Reshaping a nanobody against a DinB family protein

This site on a DinB family protein mixed aromatic rings with histidines, acids and bases, spread mostly over helices and loops. A binder had to cover the greasy surfaces while compensating any polar group it took out of water.

The target sequence: MNRPQPDEHAPFYKGYIETVADDVIDELETQAHAFPDFLKALPPEKADYAYAEEKWTLKELLGHIIDTERIMTYRILCISRQDPTPLPGFDENEYVKKSSYLNQDFGKLIEEFGVLRRANLYLFRSLQESELSYRGMANNCTVSVRALLFIIAGHVNHHRRIITERYL

The starting nanobody: QLQLVESGGGLVQAGGSLRLSCTASGSAYAMGWFRQGPGKEREFVAVITLSGGETYYVDSVKGRFTISRDNAKNTLYLQMNSLKSEDTAVYYCAAQADDKPIDYFYWGKGTRVTVSS

This is the structural model for those sequences.
Amino acid sequence: MNRPQPDEHAPFYKGYIETVADDVIDELETQAHAFPDFLKALPPEKADYAYAEEKWTLKELLGHIIDTERIMTYRILCISRQDPTPLPGFDENEYVKKSSYLNQDFGKLIEEFGVLRRANLYLFRSLQESELSYRGMANNCTVSVRALLFIIAGHVNHHRRIITERYL
Amino acid sequence: QLQLVESGGGLVQAGGSLRLSCTASGSAYAMGWFRQGPGKEREFVAVITLSGGETYYVDSVKGRFTISRDNAKNTLYLQMNSLKSEDTAVYYCAAQADDKPIDYFYWGKGTRVTVSS
Repeated sequence: MNRPQPDEHAPFYKGYIETVADDVIDELETQAHAFPDFLKALPPEKADYAYAEEKWTLKELLGHIIDTERIMTYRILCISRQDPTPLPGFDENEYVKKSSYLNQDFGKLIEEFGVLRRANLYLFRSLQESELSYRGMANNCTVSVRALLFIIAGHVNHHRRIITERYL
Repeated sequence: QLQLVESGGGLVQAGGSLRLSCTASGSAYAMGWFRQGPGKEREFVAVITLSGGETYYVDSVKGRFTISRDNAKNTLYLQMNSLKSEDTAVYYCAAQADDKPIDYFYWGKGTRVTVSS
């Protein structure tokens, strides 16, 4: 059983991790195609839609997913290399606010997600059991490499539900 | 912006008690306490969820510390009993907002607890 134990992550991540099947690598591989396919099937006008005035458009939400995968993958890299340096958190609202995601083509953003995930899967598949168990500090909390894999997958699952429930 | 204001820190003798409070300016999915001792990294202490009231504690404080929340006042409490010198730290309130941001926790500025022997 390769699920992270409760002491492998901040309690705040439990909700993401619970959405992910035990074979996290298989789920990450499936998402590389399934999430782009889901997004491509949405009505094209939804790309600039937000379900409330202060909420992200779908472009911004997808940009946030992309940002998050970049940051979480960087943490996986550092911790799997046994780099002891504490890693900062990031302000996802400011990242989206300072981005150009609203000015980008939604189809291009969907492609970027797929390419990013496919590139990252080379790293994810390479991780040995010992590396999966390594722990580091990120955003002032202990986190394992194993937990970060589940968080990446669970974050996509979470936002797919949000899109289905709030954006359609 | 969710704002968090801690209070209740101070100087206490070993074996004594303190109650920390944290008032939030709005709703949160979960709230918790972290602490940073001299020369140490910040560590998790306790968390409570908004809807279910589930609590979770680091092992070193189980049975001595109790986290609770007054949802009507958006106020989080930490009752600290049987205090030890190793509990000396700056205690930070932390919150995860209702929209569950993946990485940005809101933090208070901290309240200092000093346990003298």

Every structure and outcome here was computed, and none was tested by experiment. Numbering runs sequentially along each chain, not by an antibody scheme, and residues are the binder's unless marked as the target's.

The first candidate, E54->Y + Y104->H, was predicted to bind about as well as the start, which remained the baseline. Position 54 traded a salt bridge to target K14 for simple packing. H104, in the long CDR3 loop, lost contact with target D91 but kept its backbone hydrogen bond to target E92. New bonds from Y29 to the backbone of target G15 and Y16 may have offset the losses.

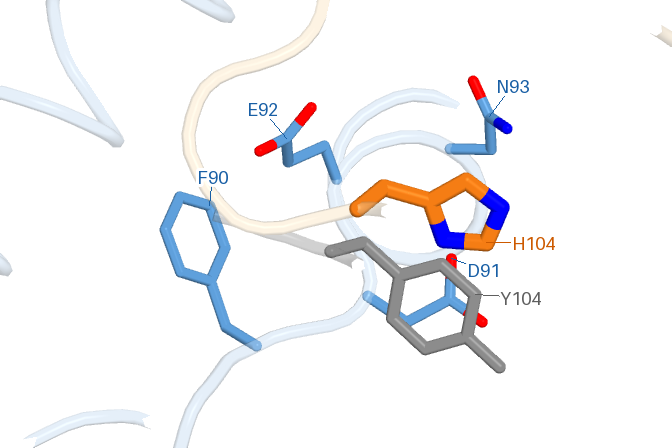
Y104->H beside target D91 and E92, with the old side chain gray, the new one orange and target residues blue. The close-ups each come from a single predicted structure, whose polar contacts are dashed; the text follows the consensus of the predictions, so the two can differ.

D99->E + I102->R was computed to be unfavorable. D99 had only grazed target K55, whereas I102 had nestled among target Y13, Y16, M72 and F90. The candidate had no reliable pose. A long cation plausibly suited that largely nonpolar pocket poorly, though the swaps were not separated.

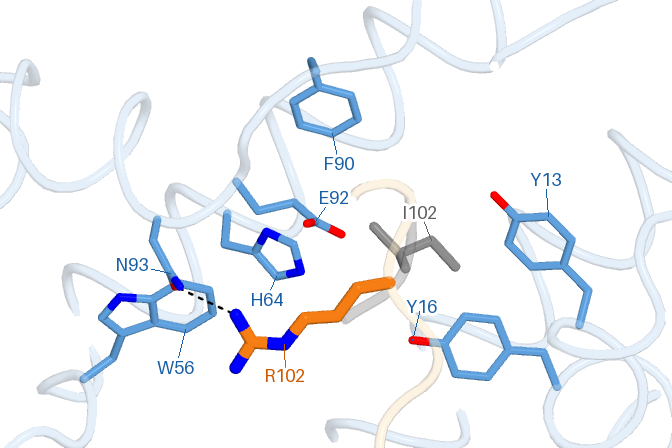
I102->R with target Y13, Y16, H64 and F90.

A30->K + Y104->K + F105->W left predicted binding essentially unchanged. K104 formed a salt bridge with target D91, and K30 hydrogen-bonded to the backbone of target F12. Against that, W105 kept target F12 but lost Y13, the E54 salt bridge disappeared, and D103 came close to the like charge of target E92. The changes apparently cancelled.

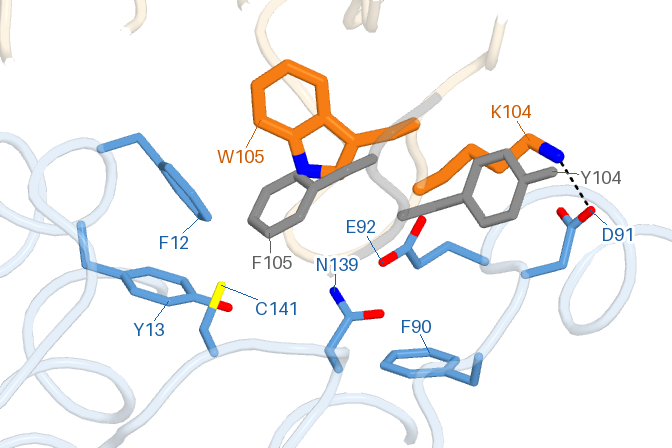
Y104->K + F105->W near target F12, Y13 and D91.

D103->W was predicted to bind more weakly. The aspartate had made a salt bridge with target R75 and hydrogen bonds to target Y13 and the backbone of target F90. Tryptophan gave no dependable pose, which suggested that a bulky neutral ring could not replace a carboxylate in this network.

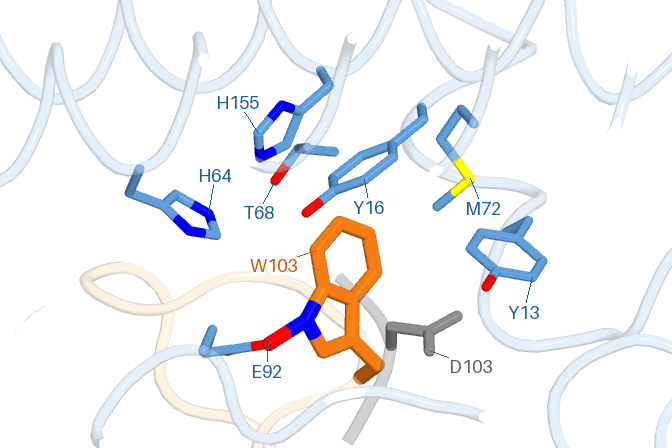
D103->W with target Y13, M72 and H155.

I102->P + F105->W was also computed to be unfavorable. I102 had hydrogen-bonded through its backbone to target Y13 and E92, and F105 had rested on target F12 and Y13. Proline removes a backbone NH and tryptophan adds bulk, but without a trustworthy pose neither could be blamed individually.

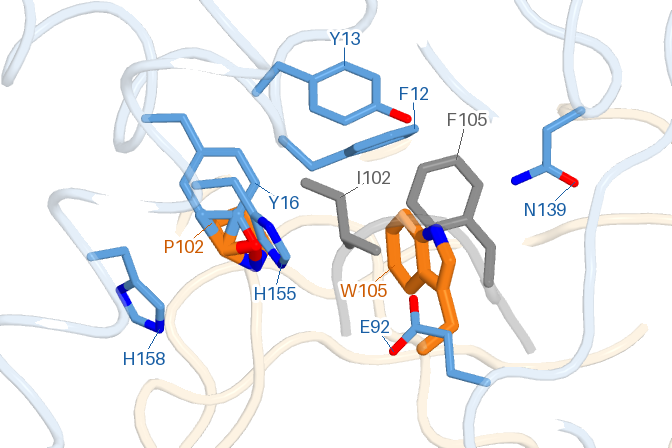
I102->P + F105->W beside target F12, Y13 and Y16.

With D103->Y + Y104->N + F105->Y, the nanobody was predicted to bind more weakly. This stretch had engaged target R75, D91 and F12, and the altered binder could not be placed with confidence. Losing the acid at 103 was a likely contributor, given the earlier tryptophan result.

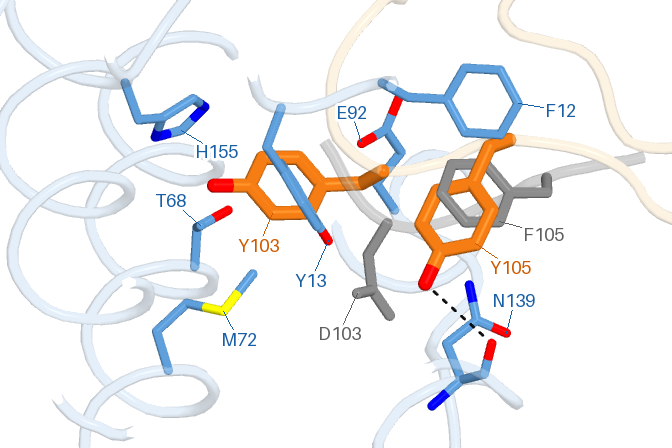
D103->Y + F105->Y with target F12, Y13 and M72.

A30->F + K100->D was computed to be favorable and became the baseline. K100 had offered only a backbone hydrogen bond to target Y16, whereas D100 hydrogen-bonded to target Y16 and H159 and lay against that histidine. A short acceptor seemed well matched to those donors. F30 met target F12 as alanine had, while F34 and V47 lost touch with that ring and E54 lost its salt bridge. Either swap could have supplied the gain.

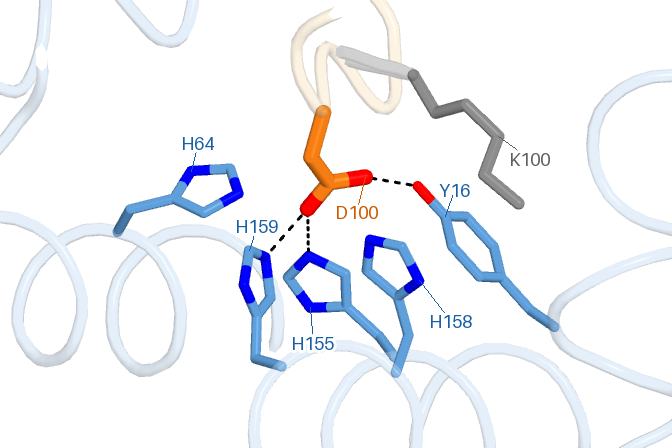
K100->D among target Y16, H64, H158 and H159.

Y56->R was predicted to bind more weakly than this new baseline. Arginine still touched target P11, though a flat ring may cover proline better. Elsewhere, D100 lost its hydrogen bond to target Y16. The contacts explained the result only partly.

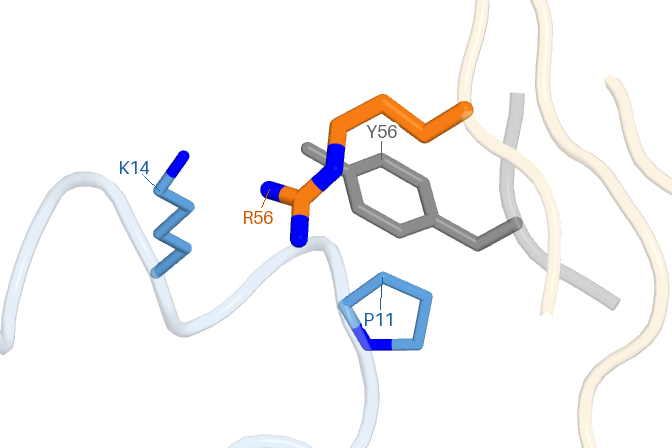
Y56->R beside target P11 and K14.

E54->Y + D100->N + D103->T was computed to be strongly unfavorable. E54 had no steady partner in this baseline, but D100 had held target Y16 and H159, and D103 had paired with target R75. No convincing pose emerged. Neutralizing both loop acids was the probable cause, although their separate costs were unknown.

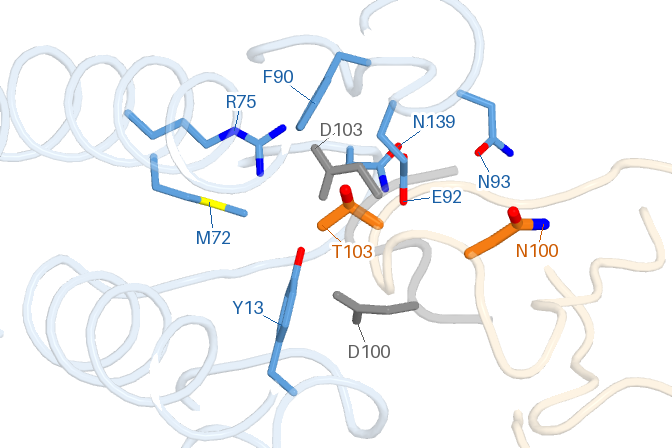
D103->T + D100->N laid onto the earlier design's pose, with target Y13, R75 and N139.

D100->M on its own was predicted to bind more weakly. Methionine merely brushed target Y16 and N93, giving up the hydrogen bonds to target Y16 and H159, and a new bond from D99 to target Y51 evidently did not compensate. This argued that aspartate's polar contacts mattered at 100.

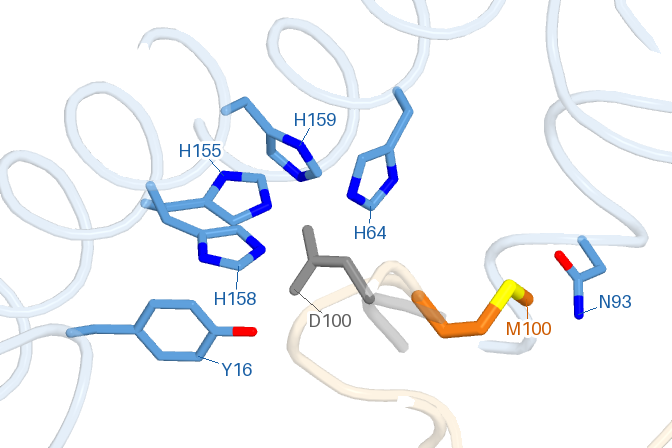
D100->M near target Y16, N93 and H159.

P101->A was predicted to bind far more tightly and was carried forward. Proline had scarcely reached target Y16 and E92, while alanine made a backbone hydrogen bond to target Y16. Its neighbors rearranged too: D98 replaced D99 as the salt-bridge partner of target K55, D99 engaged target H158, and D100 gave up its bond to target Y16. Removing the proline ring probably let the loop settle into a better fit.

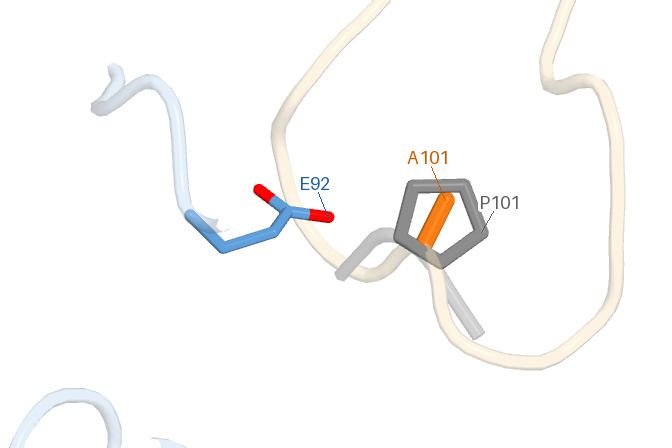
P101->A beside target E92.

L50->V + Q96->I + D103->E was computed to be favorable, and all three swaps joined the baseline. I96 put a nonpolar side chain against target F12, which glutamine had by then only skimmed. E103 preserved the salt bridge to target R75 and the hydrogen bonds to target Y13 and N139, while its longer chain reached target M72. Position 50 made no lasting contact either way. The other two swaps looked the likelier contributors, but neither was isolated.

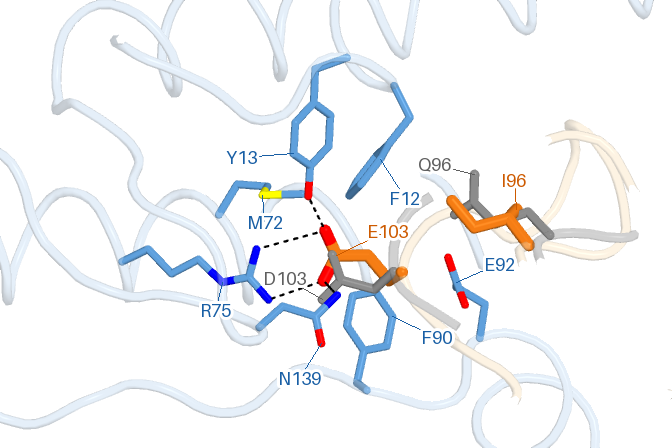
D103->E + Q96->I with target F12, Y13, M72 and R75.

D99->E + I102->P was predicted to bind more tightly and became the baseline in turn. E99 stayed against target H158, losing the aspartate's salt bridge to target R166 but gaining a backbone hydrogen bond to target Y16. P102 still lay on target Y13 and Y16, without the backbone bond to target E92, and D100 gained contacts with target H158 and H159. Each swap had appeared in an unfavorable candidate earlier, so their value seemed to depend on the accompanying swaps or the remodeled loop, which now lacked proline at 101.

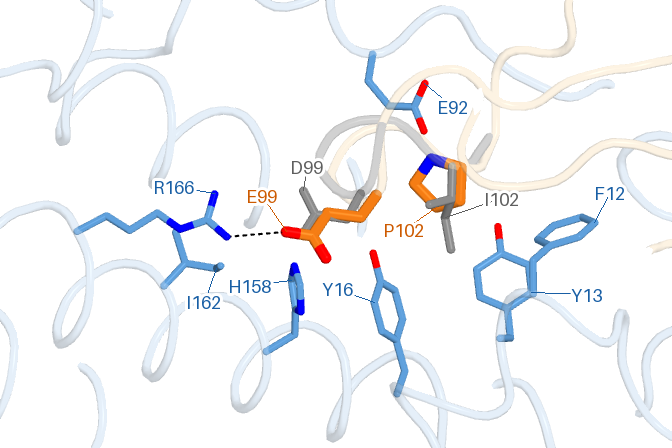
I102->P + D99->E near target Y13, Y16, H158 and R166.

Y104->F + F105->M was predicted to bind far more weakly. The pose shifted: F104 left target D91 and E92, M105 lost the phenylalanine's hold on target F12 and N139, and contacts made by E41, R42 and E54 disappeared. The local chemistry did not readily explain so large a movement.

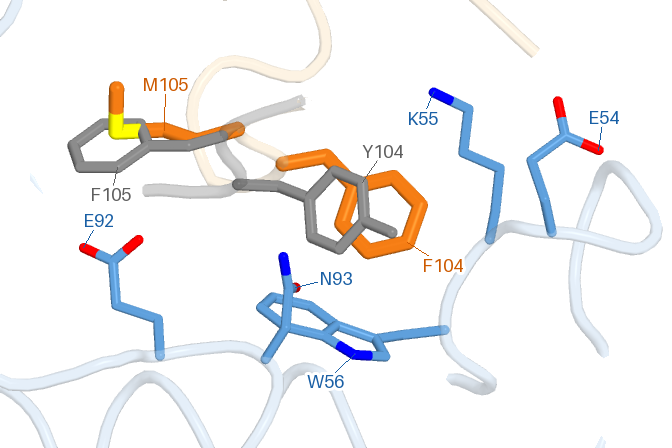
Y104->F + F105->M, with the old binder laid onto the new pose, near target K55, W56 and E92.

A97->V + Y104->F was computed to be neutral and was not kept. Position 97 stayed clear of the target, and F104 reproduced tyrosine's contact with target D91 and backbone bond to target E92. The hydroxyl therefore looked dispensable.

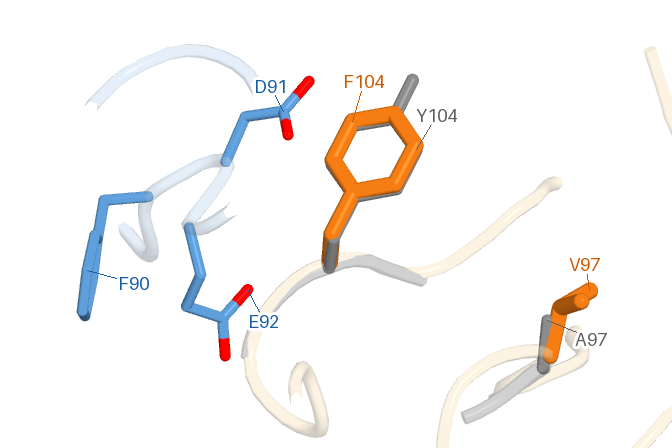
Y104->F + A97->V with target F90, D91 and E92.

T49->E + Y104->F + F105->M made no appreciable difference to predicted binding, and the baseline stood. F104 held its contacts, M105 kept target F12 but not N139, and W107 reached target N140. Position 49 had no stable contact before or after, so the contacts did not explain why the same pair at 104 and 105 was now tolerated. Its earlier collapse was thus weak evidence against either side chain.

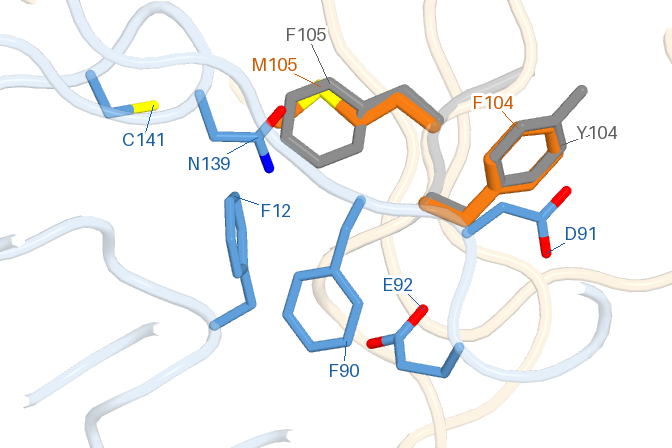
Y104->F + F105->M beside target F12, D91, E92 and N139.

The best design overall carried A30->F + L50->V + Q96->I + D99->E + K100->D + P101->A + I102->P + D103->E. It had a confidently modeled interface and was predicted to bind far more tightly than the start.

Its sequence: QLQLVESGGGLVQAGGSLRLSCTASGSAYFMGWFRQGPGKEREFVAVITVSGGETYYVDSVKGRFTISRDNAKNTLYLQMNSLKSEDTAVYYCAAIADEDAPEYFYWGKGTRVTVSS

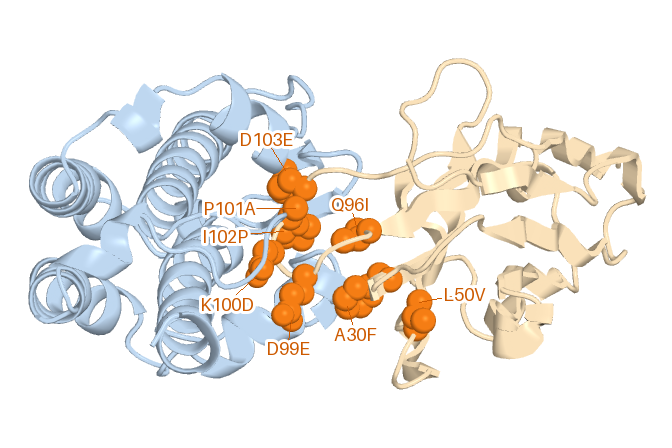
The whole final complex, with the target pale blue, the binder pale orange and side chains that differ from the start as orange spheres.

Taken together, the predictions favored an interface carried by CDR3 positions 99 to 105. They called for an acid at 103 to pair with target R75, an aspartate at 100 beside the target's histidines, and alanine in place of proline at 101, the clearest single gain. Position 102 suited a compact nonpolar residue against target Y13 and Y16, with proline succeeding only in the remodeled loop. Around this core, F30, I96 and F105 covered target F12, and Y56 covered target P11. Position 104 accepted several side chains in candidates that kept its backbone bond to target E92. The predictions disfavored neutral replacements for the acids at 100 and 103, arginine at 56 and, less certainly, arginine at 102.